The target is an HMA domain-containing protein from Flavobacteriales, possibly just one domain of it: MKRSIKIQNLKCGGCANTIIIQLSKLDGISEVTVNNETDEVSLNYNSEIEFESAKKKLSVLGYPMIGETNSLPKKAKSFVSCAVGRMSK

The starting minibinder is: SKEKERELQRETEYALSRMVGYLREIESLLRKGLFSKGFERFFISEMEMILARQKIVLKEVAGISDEEAQDLVNQMRNAFLNKMERLKKKYQ

In silico complex, binder last:
């Protein structure tokens, strides 16, 4: 199954690398891509349980879906997440 | 607030810029065969000073708990250390 998710905070110097690495570690998640122009994360998933885990992971990383609460702590987490991703290249 | 958001972004970018700069210096020393245990301790010490400041910013400006701030700083530390180890292997 394949789905795209529109997220917040990718504009804050977001790093696709962190999102790809962290989502690819989840069971049943594969072919993770990030479109920085549309702020979309695309992935393949085996079940709705695993898709819900991917959404939760995005929120924890500081990239909540459009419509979810985007607090200052989540923005700070996204800044750190992007820095980690940029350093890991 | 937008002011706090901008401060968080600036402080994190500054920390990143310095850490990347140190990784470039490490690579330069490795290419020249000059990287030593003394240099390694120096760069790790510098990294720890940067991360101590970043933890304070996360707690005081973003209102992140001590536990979560430590976790974020640990992620930055691990990224630096892992990159340094990859560079060391590349030039061994």
């Amino acid at each position: 199954m394949k789905r795209s998710i529109k997220i917040q905070n990718l504009k804050c110097g977001g790093c696709a690398n962190t999102i790809i690495i962290q989502l690819s570690k989840l069971d049943g998640i594969s072919e993770v891509t990030v479109n920085n122009e549309t702020d979309e994360v695309s992935l393949n998933y085996n079940s709705e349980i695993e898709f819900e885990s991917a959404k939760k992971k995005l929120s924890v990383l500081g990239y909540p879906m459009i419509g979810e609460t985007n607090s200052l702590p989540k923005k700070a987490k996204s800044f750190v997440s992007c820095a980690v991703g940029r350093m890991s290249k | 607030s937008k002011e706090k958001e901008r401060e968080l972004q600036r402080e994190t970018e500054y920390a990143l810029s310095r850490m990347v700069g140190y990784l470039r210096e490490i690579e330069s020393l490795l290419r020249k065969g000059l990287f030593s245990k003394g240099f390694e301790r120096f760069f790790i010490s510098e990294m720890e000073m940067i991360l101590a400041r970043q933890k304070i910013v996360l707690k005081e400006v973003a209102g992140i708990s001590d536990e979560e701030a430590q976790d974020l700083v640990n992620q930055m530390r691990n990224a630096f250390l892992n990159k340094m180890e990859r560079l060391k292997k590349k030039y061994q």

All structures and binding outcomes described here come from computation, and none has been measured.

The first variant makes the binder replacements L8->A in helix 1 and L58->M in helix 2. L8 rests against target L72, A76 and F79, and L58 against target V80. Predicted binding after these replacements is far worse than that of the parent, meaning the best design so far. The variant cannot be placed reliably on the target, so its contacts are unknown. Alanine probably leaves a hydrophobic gap, although M58 may share the blame.

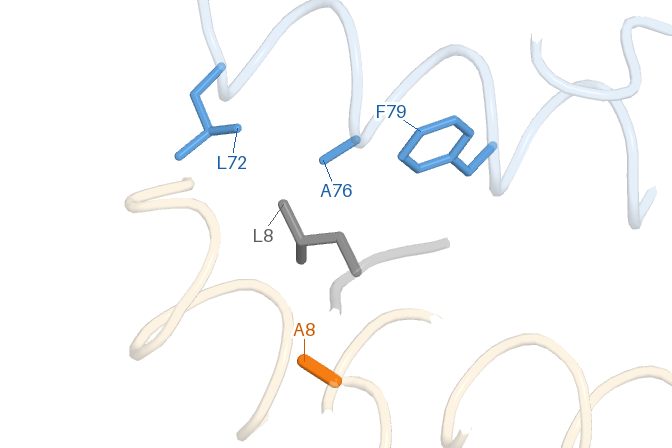
L8->A, overlaid on the parent's pose beside target L72, A76 and F79, with the old side chain gray, the new one orange and target residues blue. The close-ups each come from a single predicted structure, whose polar contacts are dashed; some don't hold up in repeat predictions, and the text doesn't count them.

The next variant combines Q9->E and L30->A in helix 1. Q9 lies against target F79, while L30 has no lasting contact with the target. In the prediction, the pair appears to have little effect on binding, and the parent stays. E9 keeps the F79 contact and forms a salt bridge with target K11. Adding a charge pair therefore does not guarantee a better design.

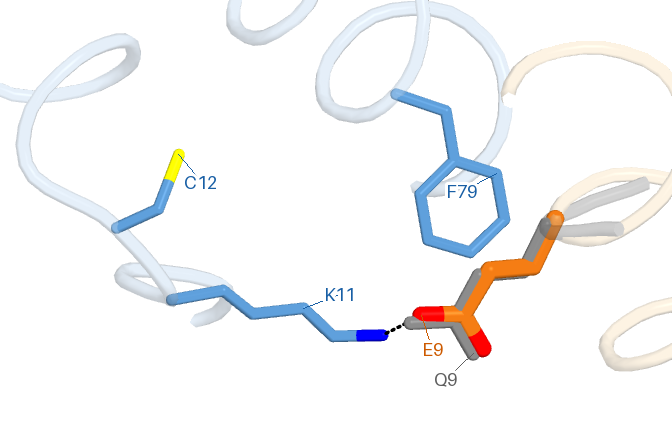
Q9->E with target K11, C12 and F79.

Q9->Y and V20->F put aromatic rings in place of the glutamine on target F79 and a valine that grazes target M87. Provided both are present, the binder's hold is expected to stay about the same, and neither is kept. Y9 meets target K75 and F79, and F20 meets target R86 and M87. Losses elsewhere may offset this: binder E5 and L8 leave F79, and binder E13 loses its salt bridge to target R86.

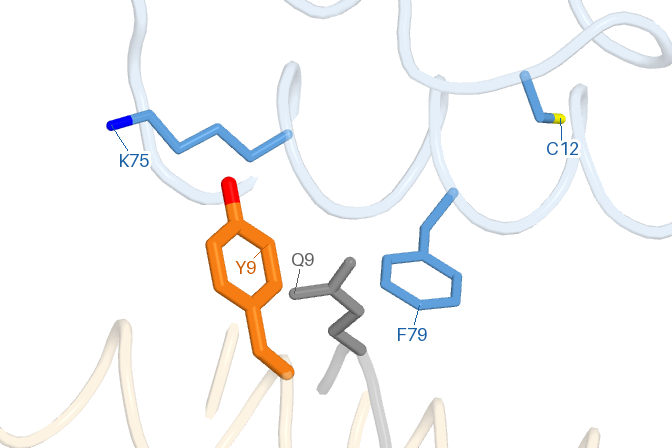
Q9->Y with target C12, K75 and F79.

E5->L and L58->R remove one charge and introduce another. E5 touches target F79 and forms a salt bridge with target K75, while L58 covers target V80. Modelled binding after the change is worse than that of the parent. L5 contacts target L72, K75 and F79 but cannot pair with the lysine's charge. R58 trades V80 for a hydrogen bond to the backbone of target A76. Either the missing salt bridge or a charge beside a nonpolar surface could be responsible.

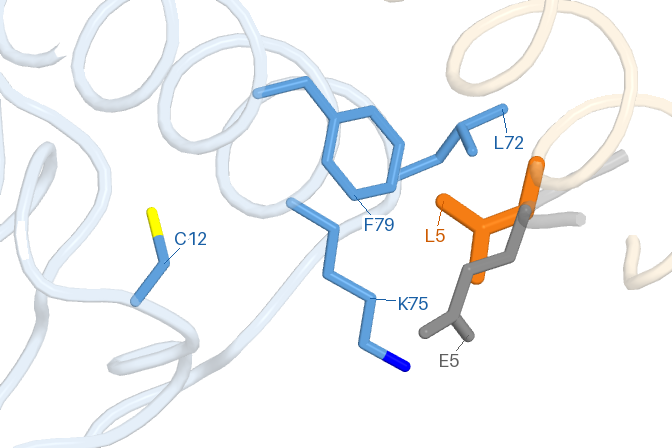
E5->L with target C12, L72, K75 and F79.

E5->Q neutralizes the glutamate paired with target K75, and I64->Y enlarges a loop residue that sits on target P73. Together they appear to impair predicted binding severely. No trustworthy arrangement of the complex emerges, so there are no contacts to show which replacement does the damage.

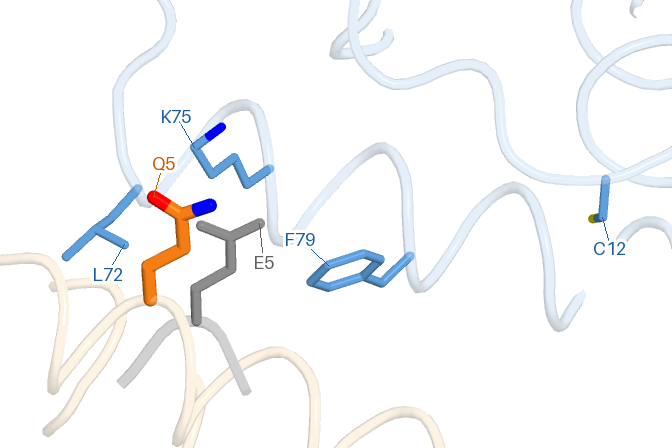
E5->Q with target C12, L72, K75 and F79.

E5->W and Q9->W place tryptophans one helical turn apart. Both old residues touch target F79, and E5 also pairs with target K75. With these replacements, the binder's hold is predicted to loosen. W5 contacts only K75 and W9 only F79, while binder L8 loses target L72. The large rings seem to offer too little packing to repay the lost salt bridge.

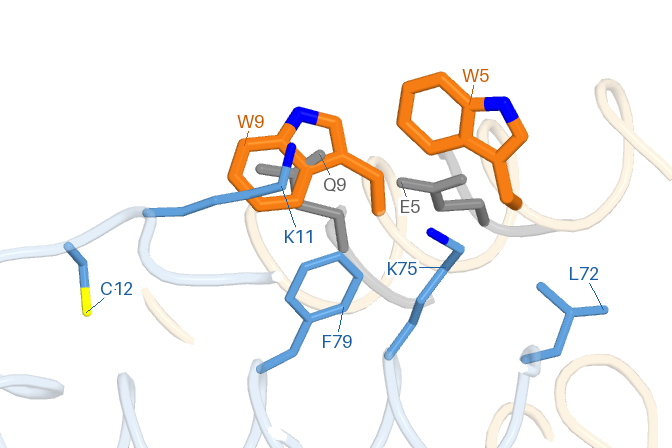
E5->W and Q9->W with target K11, C12, L72, K75 and F79.

Still on the starting design, Q9->E is paired with L16->A. Q9 touches target F79, and L16 spans target A83, R86 and M87. Computed binding is on par with that of the parent, which stays. E9 again pairs with target K11, and A16 reaches only A83. Meanwhile binder S17 gains a hydrogen bond to target R86, and binder M76 reaches target M87. These additions may compensate for the loss of the leucine.

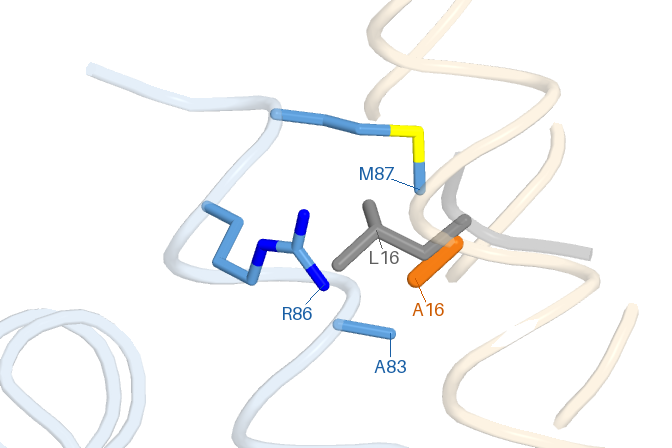
L16->A with target A83, R86 and M87.

Another variant joins Q9->E, at the contact with target F79, to Q75->K in helix 3, where the glutamine only brushes target V84. The pair appears to improve predicted binding, and this variant becomes the parent. E9 bridges to target K11 and retains F79, while binder K75 only skims target L61 and V84. Earlier variants with E9 were neutral, which hints that the lysine or the combination matters, but such faint contacts do not explain how.

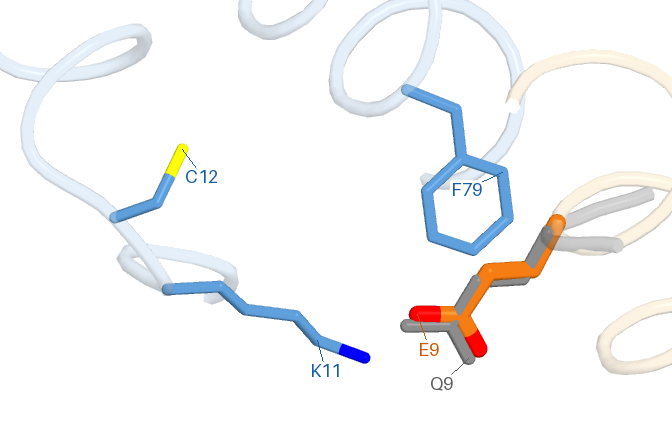
Q9->E with target K11, C12 and F79.

S17->D and Y22->K add charges at helix 1 positions that make no consistent target contact in this parent. Provided both are present, the hold on the target is expected to loosen. Neither new residue engages the target steadily, and binder L8 slips away from target L72. The contacts leave the cause unclear, though an effect on the binder's own helix is possible.

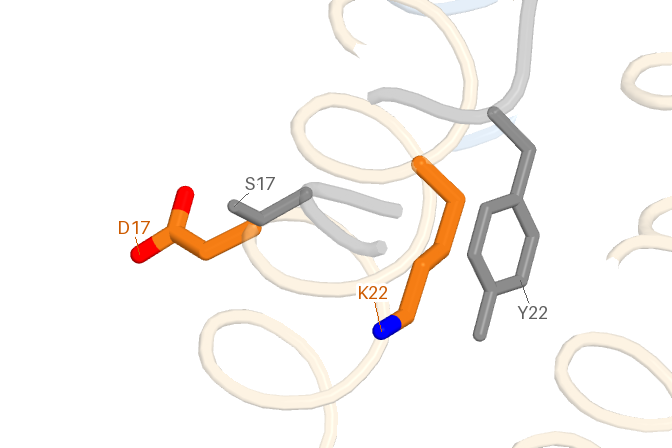
S17->D and Y22->K, with no target residue near enough to be drawn.

V20->L and G21->A enlarge neighboring residues in helix 1, neither of which holds a target contact in the parent. Predicted binding afterward matches that of the parent, and the pair is not kept. L20 reaches target M87 as binder L23 loses it, so one contact may simply substitute for another. A21 makes no stable contact with the target.

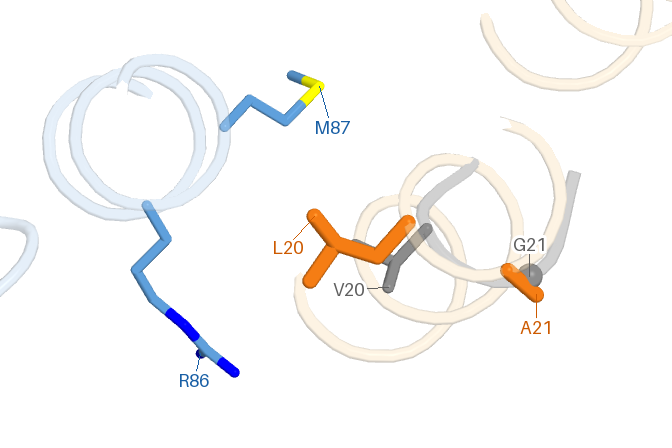
V20->L and G21->A with target R86 and M87.

L16->S shrinks the leucine lying across target A83, R86 and M87, while I64->F puts a ring at the loop contact with target P73. In the model, the pair appears to improve binding, and it is carried into a new parent. S16 keeps A83 and hydrogen-bonds to target R86, as binder S17 now does too. F64 spreads across target P73, A76 and K77. Broader loop packing and polar partners for the arginine plausibly outweigh the salt bridges lost from binder E13 and E68, although neither replacement can be credited alone.

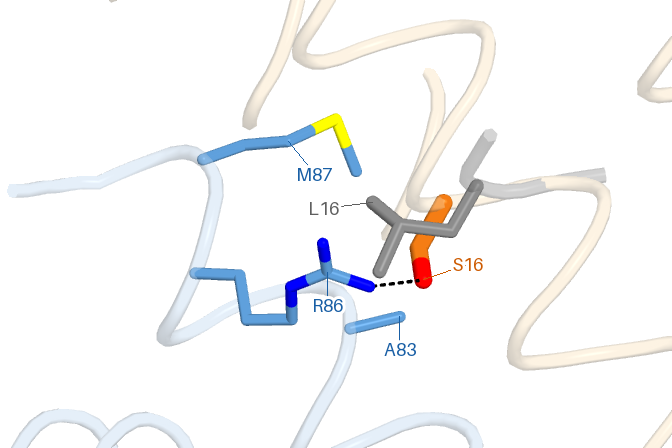
L16->S with target A83, R86 and M87.

S17->D and F64->D introduce two aspartates. S17 hydrogen-bonds to target R86, and F64 covers target P73, A76 and K77. With both in place, the binder's hold is predicted to loosen greatly. D17 forms a salt bridge with target R86, but D64 hardly reaches P73 and A76, and binder L58 loses target V80. The likely cost is a short, charged side chain where a ring had covered a largely nonpolar patch.

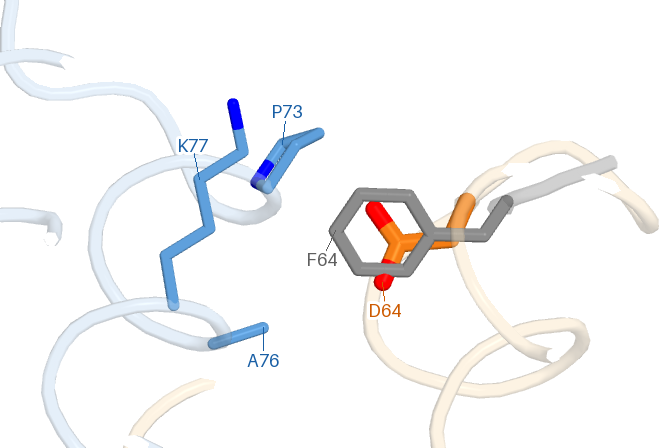
F64->D with target P73, A76 and K77.

S17->D now comes with V20->L. Both old residues meet target R86, the serine through a hydrogen bond and the valine through packing. Computed binding after these replacements is better than that of the parent, and this variant takes its place. D17 forms a salt bridge with target R86, and L20 lies against both that arginine and target M87. Neither replacement was part of a gain earlier, so their value may depend on each other or on the surroundings, which now include the smaller binder S16.

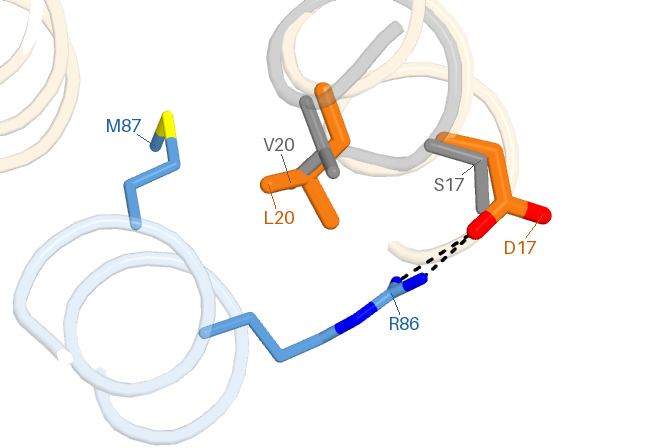
V20->L and S17->D with target R86 and M87.

E5->I replaces the glutamate that touches target F79 and pairs with target K75. It comes with A79->K in helix 3, where alanine sits against target V84 and M87. The pair appears to impair modelled binding greatly. Both new residues keep the same neighbors, but I5 cannot form the salt bridge, and binder K79 brings a long, charged side chain to a hydrophobic spot. Either mismatch could account for the decline.

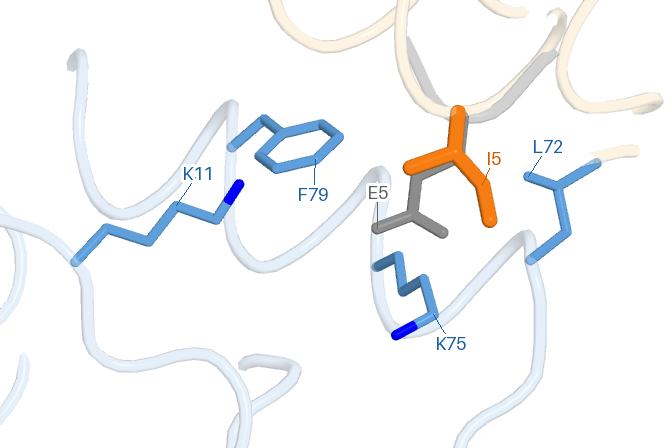
E5->I with target K11, L72, K75 and F79.

E13->P and K83->A alter residues with only glancing contacts, E13 with target R86 and K83 with target M87 and K89. Provided both are present, the hold is expected to loosen sharply. P13 touches target F79 and A83 barely meets M87, while binder E5 loses F79 and binder L58 loses target V80. Proline cannot donate a backbone hydrogen bond and probably distorts helix 1, though its effect is not isolated here.

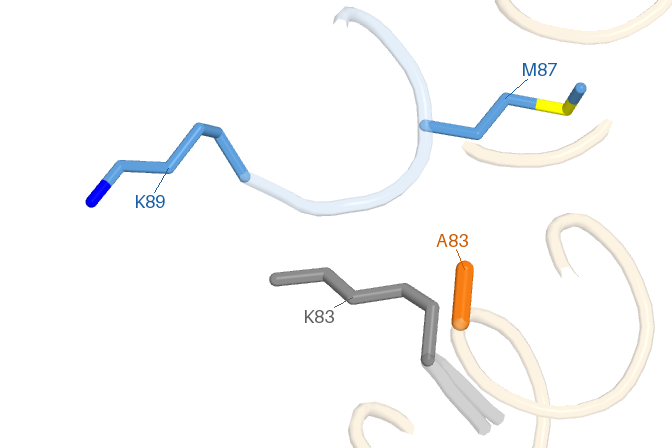
K83->A with target M87 and K89.

F64->T changes the ring on target P73, A76 and K77, and K75->Q restores the binder's original residue where lysine grazes target V84. Predicted binding afterward is far worse than that of the parent. Q75 grazes V84 just as the lysine does, whereas T64 makes only faint contact with P73 and A76. Lost loop packing is the more visible explanation, but removing the lysine may contribute.

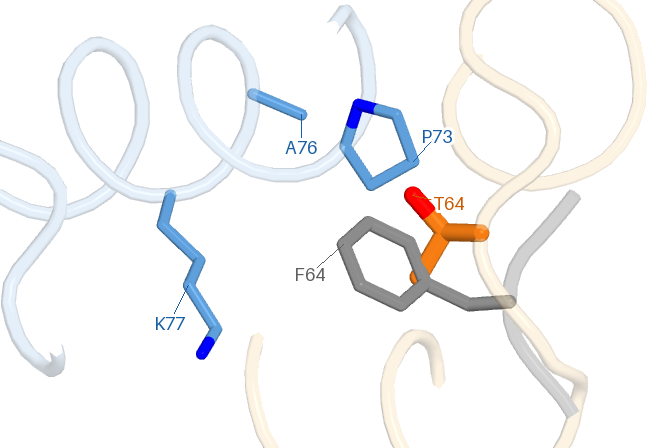
F64->T with target P73, A76 and K77.

L58->F enlarges the residue on target V80, and K83->L replaces a lysine at the fringe of target M87 and K89. In the prediction, these appear to impair binding. F58 retains V80 and L83 settles against M87, but binder F80 loses M87 and binder E5 loses target F79. The new hydrophobic side chains may disturb packing that already fits.

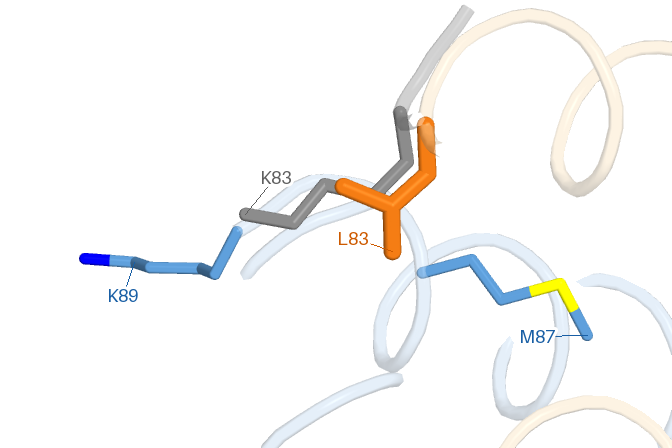
K83->L with target M87 and K89.

D17->E lengthens the acid paired with target R86, and F64->T again changes the residue covering target P73, A76 and K77. With this pair present, the hold is predicted to loosen greatly. E17 preserves the salt bridge, although binder S16 loses its hydrogen bond, and T64 scarcely touches P73 and A76. Binder K75 is retained this time, which strengthens the inference that losing the ring is costly.

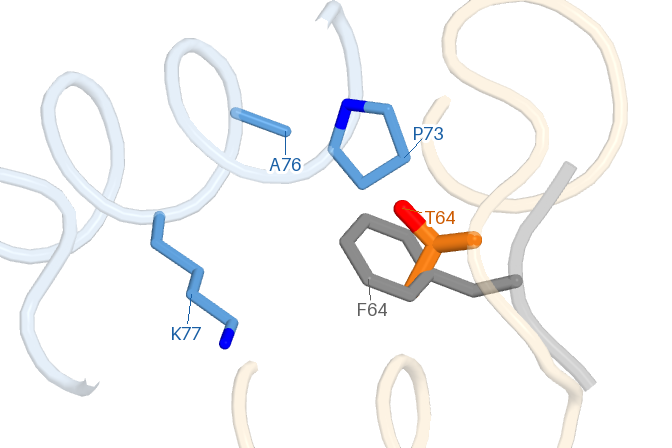
F64->T with target P73, A76 and K77.

D17->S changes the partner of target R86, while R86->E reverses the charge of the binder's own R86, which hydrogen-bonds to the backbone of target M87. Computed binding is on par with that of the parent, which stays. S17 hydrogen-bonds to target R86, and E86 has no persistent target contact. Unless opposing effects cancel, a neutral polar residue seems adequate at position 17 and the backbone bond dispensable.

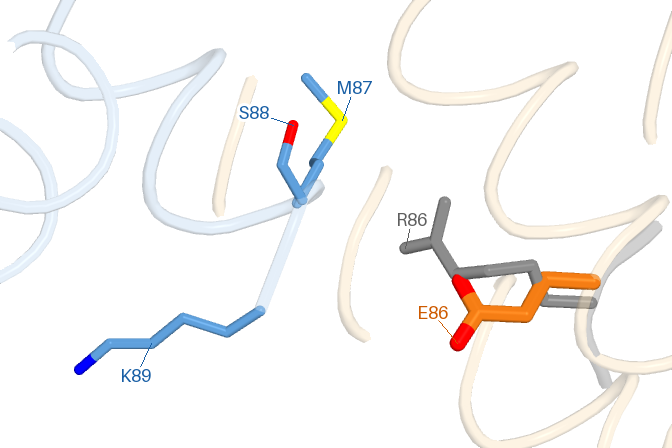
Binder R86->E with target M87, S88 and K89.

The best design overall carries Q9->E, L16->S, S17->D, V20->L, I64->F and Q75->K. It is predicted to bind far better than the starting design, with a confidently modelled interface.

Its sequence is: SKEKERELERETEYASDRMLGYLREIESLLRKGLFSKGFERFFISEMEMILARQKIVLKEVAGFSDEEAQDLVNKMRNAFLNKMERLKKKYQ

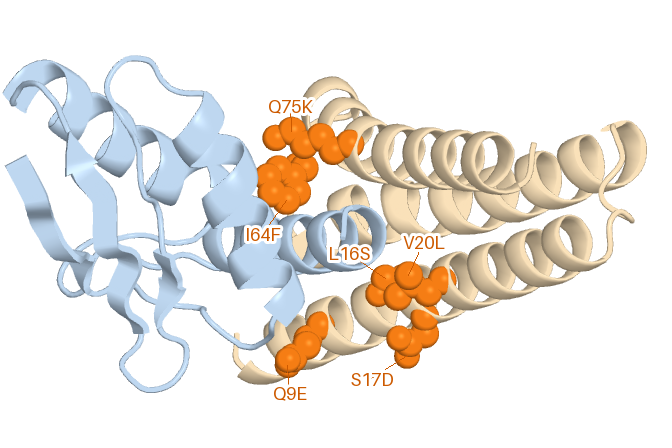
The final complex, with the target pale blue, the binder pale orange and side chains that differ from the start as orange spheres.

The predictions favor a binder that covers the nonpolar face of the target helix from L72 to M87. Binder L8 and T12 meet the region around target F79, and binder L58, L72 and M76 gather around target V80. Binder M19, L20, L23, F80 and the small A79 surround target M87. At loop position 64, phenylalanine is favored against target P73, A76 and K77. Variants with threonine or aspartate there fare far worse, as does the one combining tyrosine with E5->Q.

Around this core, the predictions favor acidic or polar partners for the target's basic residues: binder E5 for target K75, E9 for target K11, and S16 with aspartate or serine at 17 for target R86. Every variant that replaces E5 does worse, although each also carries a second replacement. With the same caution, the predictions argue against shrinking binder L8, placing charge at 58 or 79, adding a ring at 58, or putting proline within helix 1.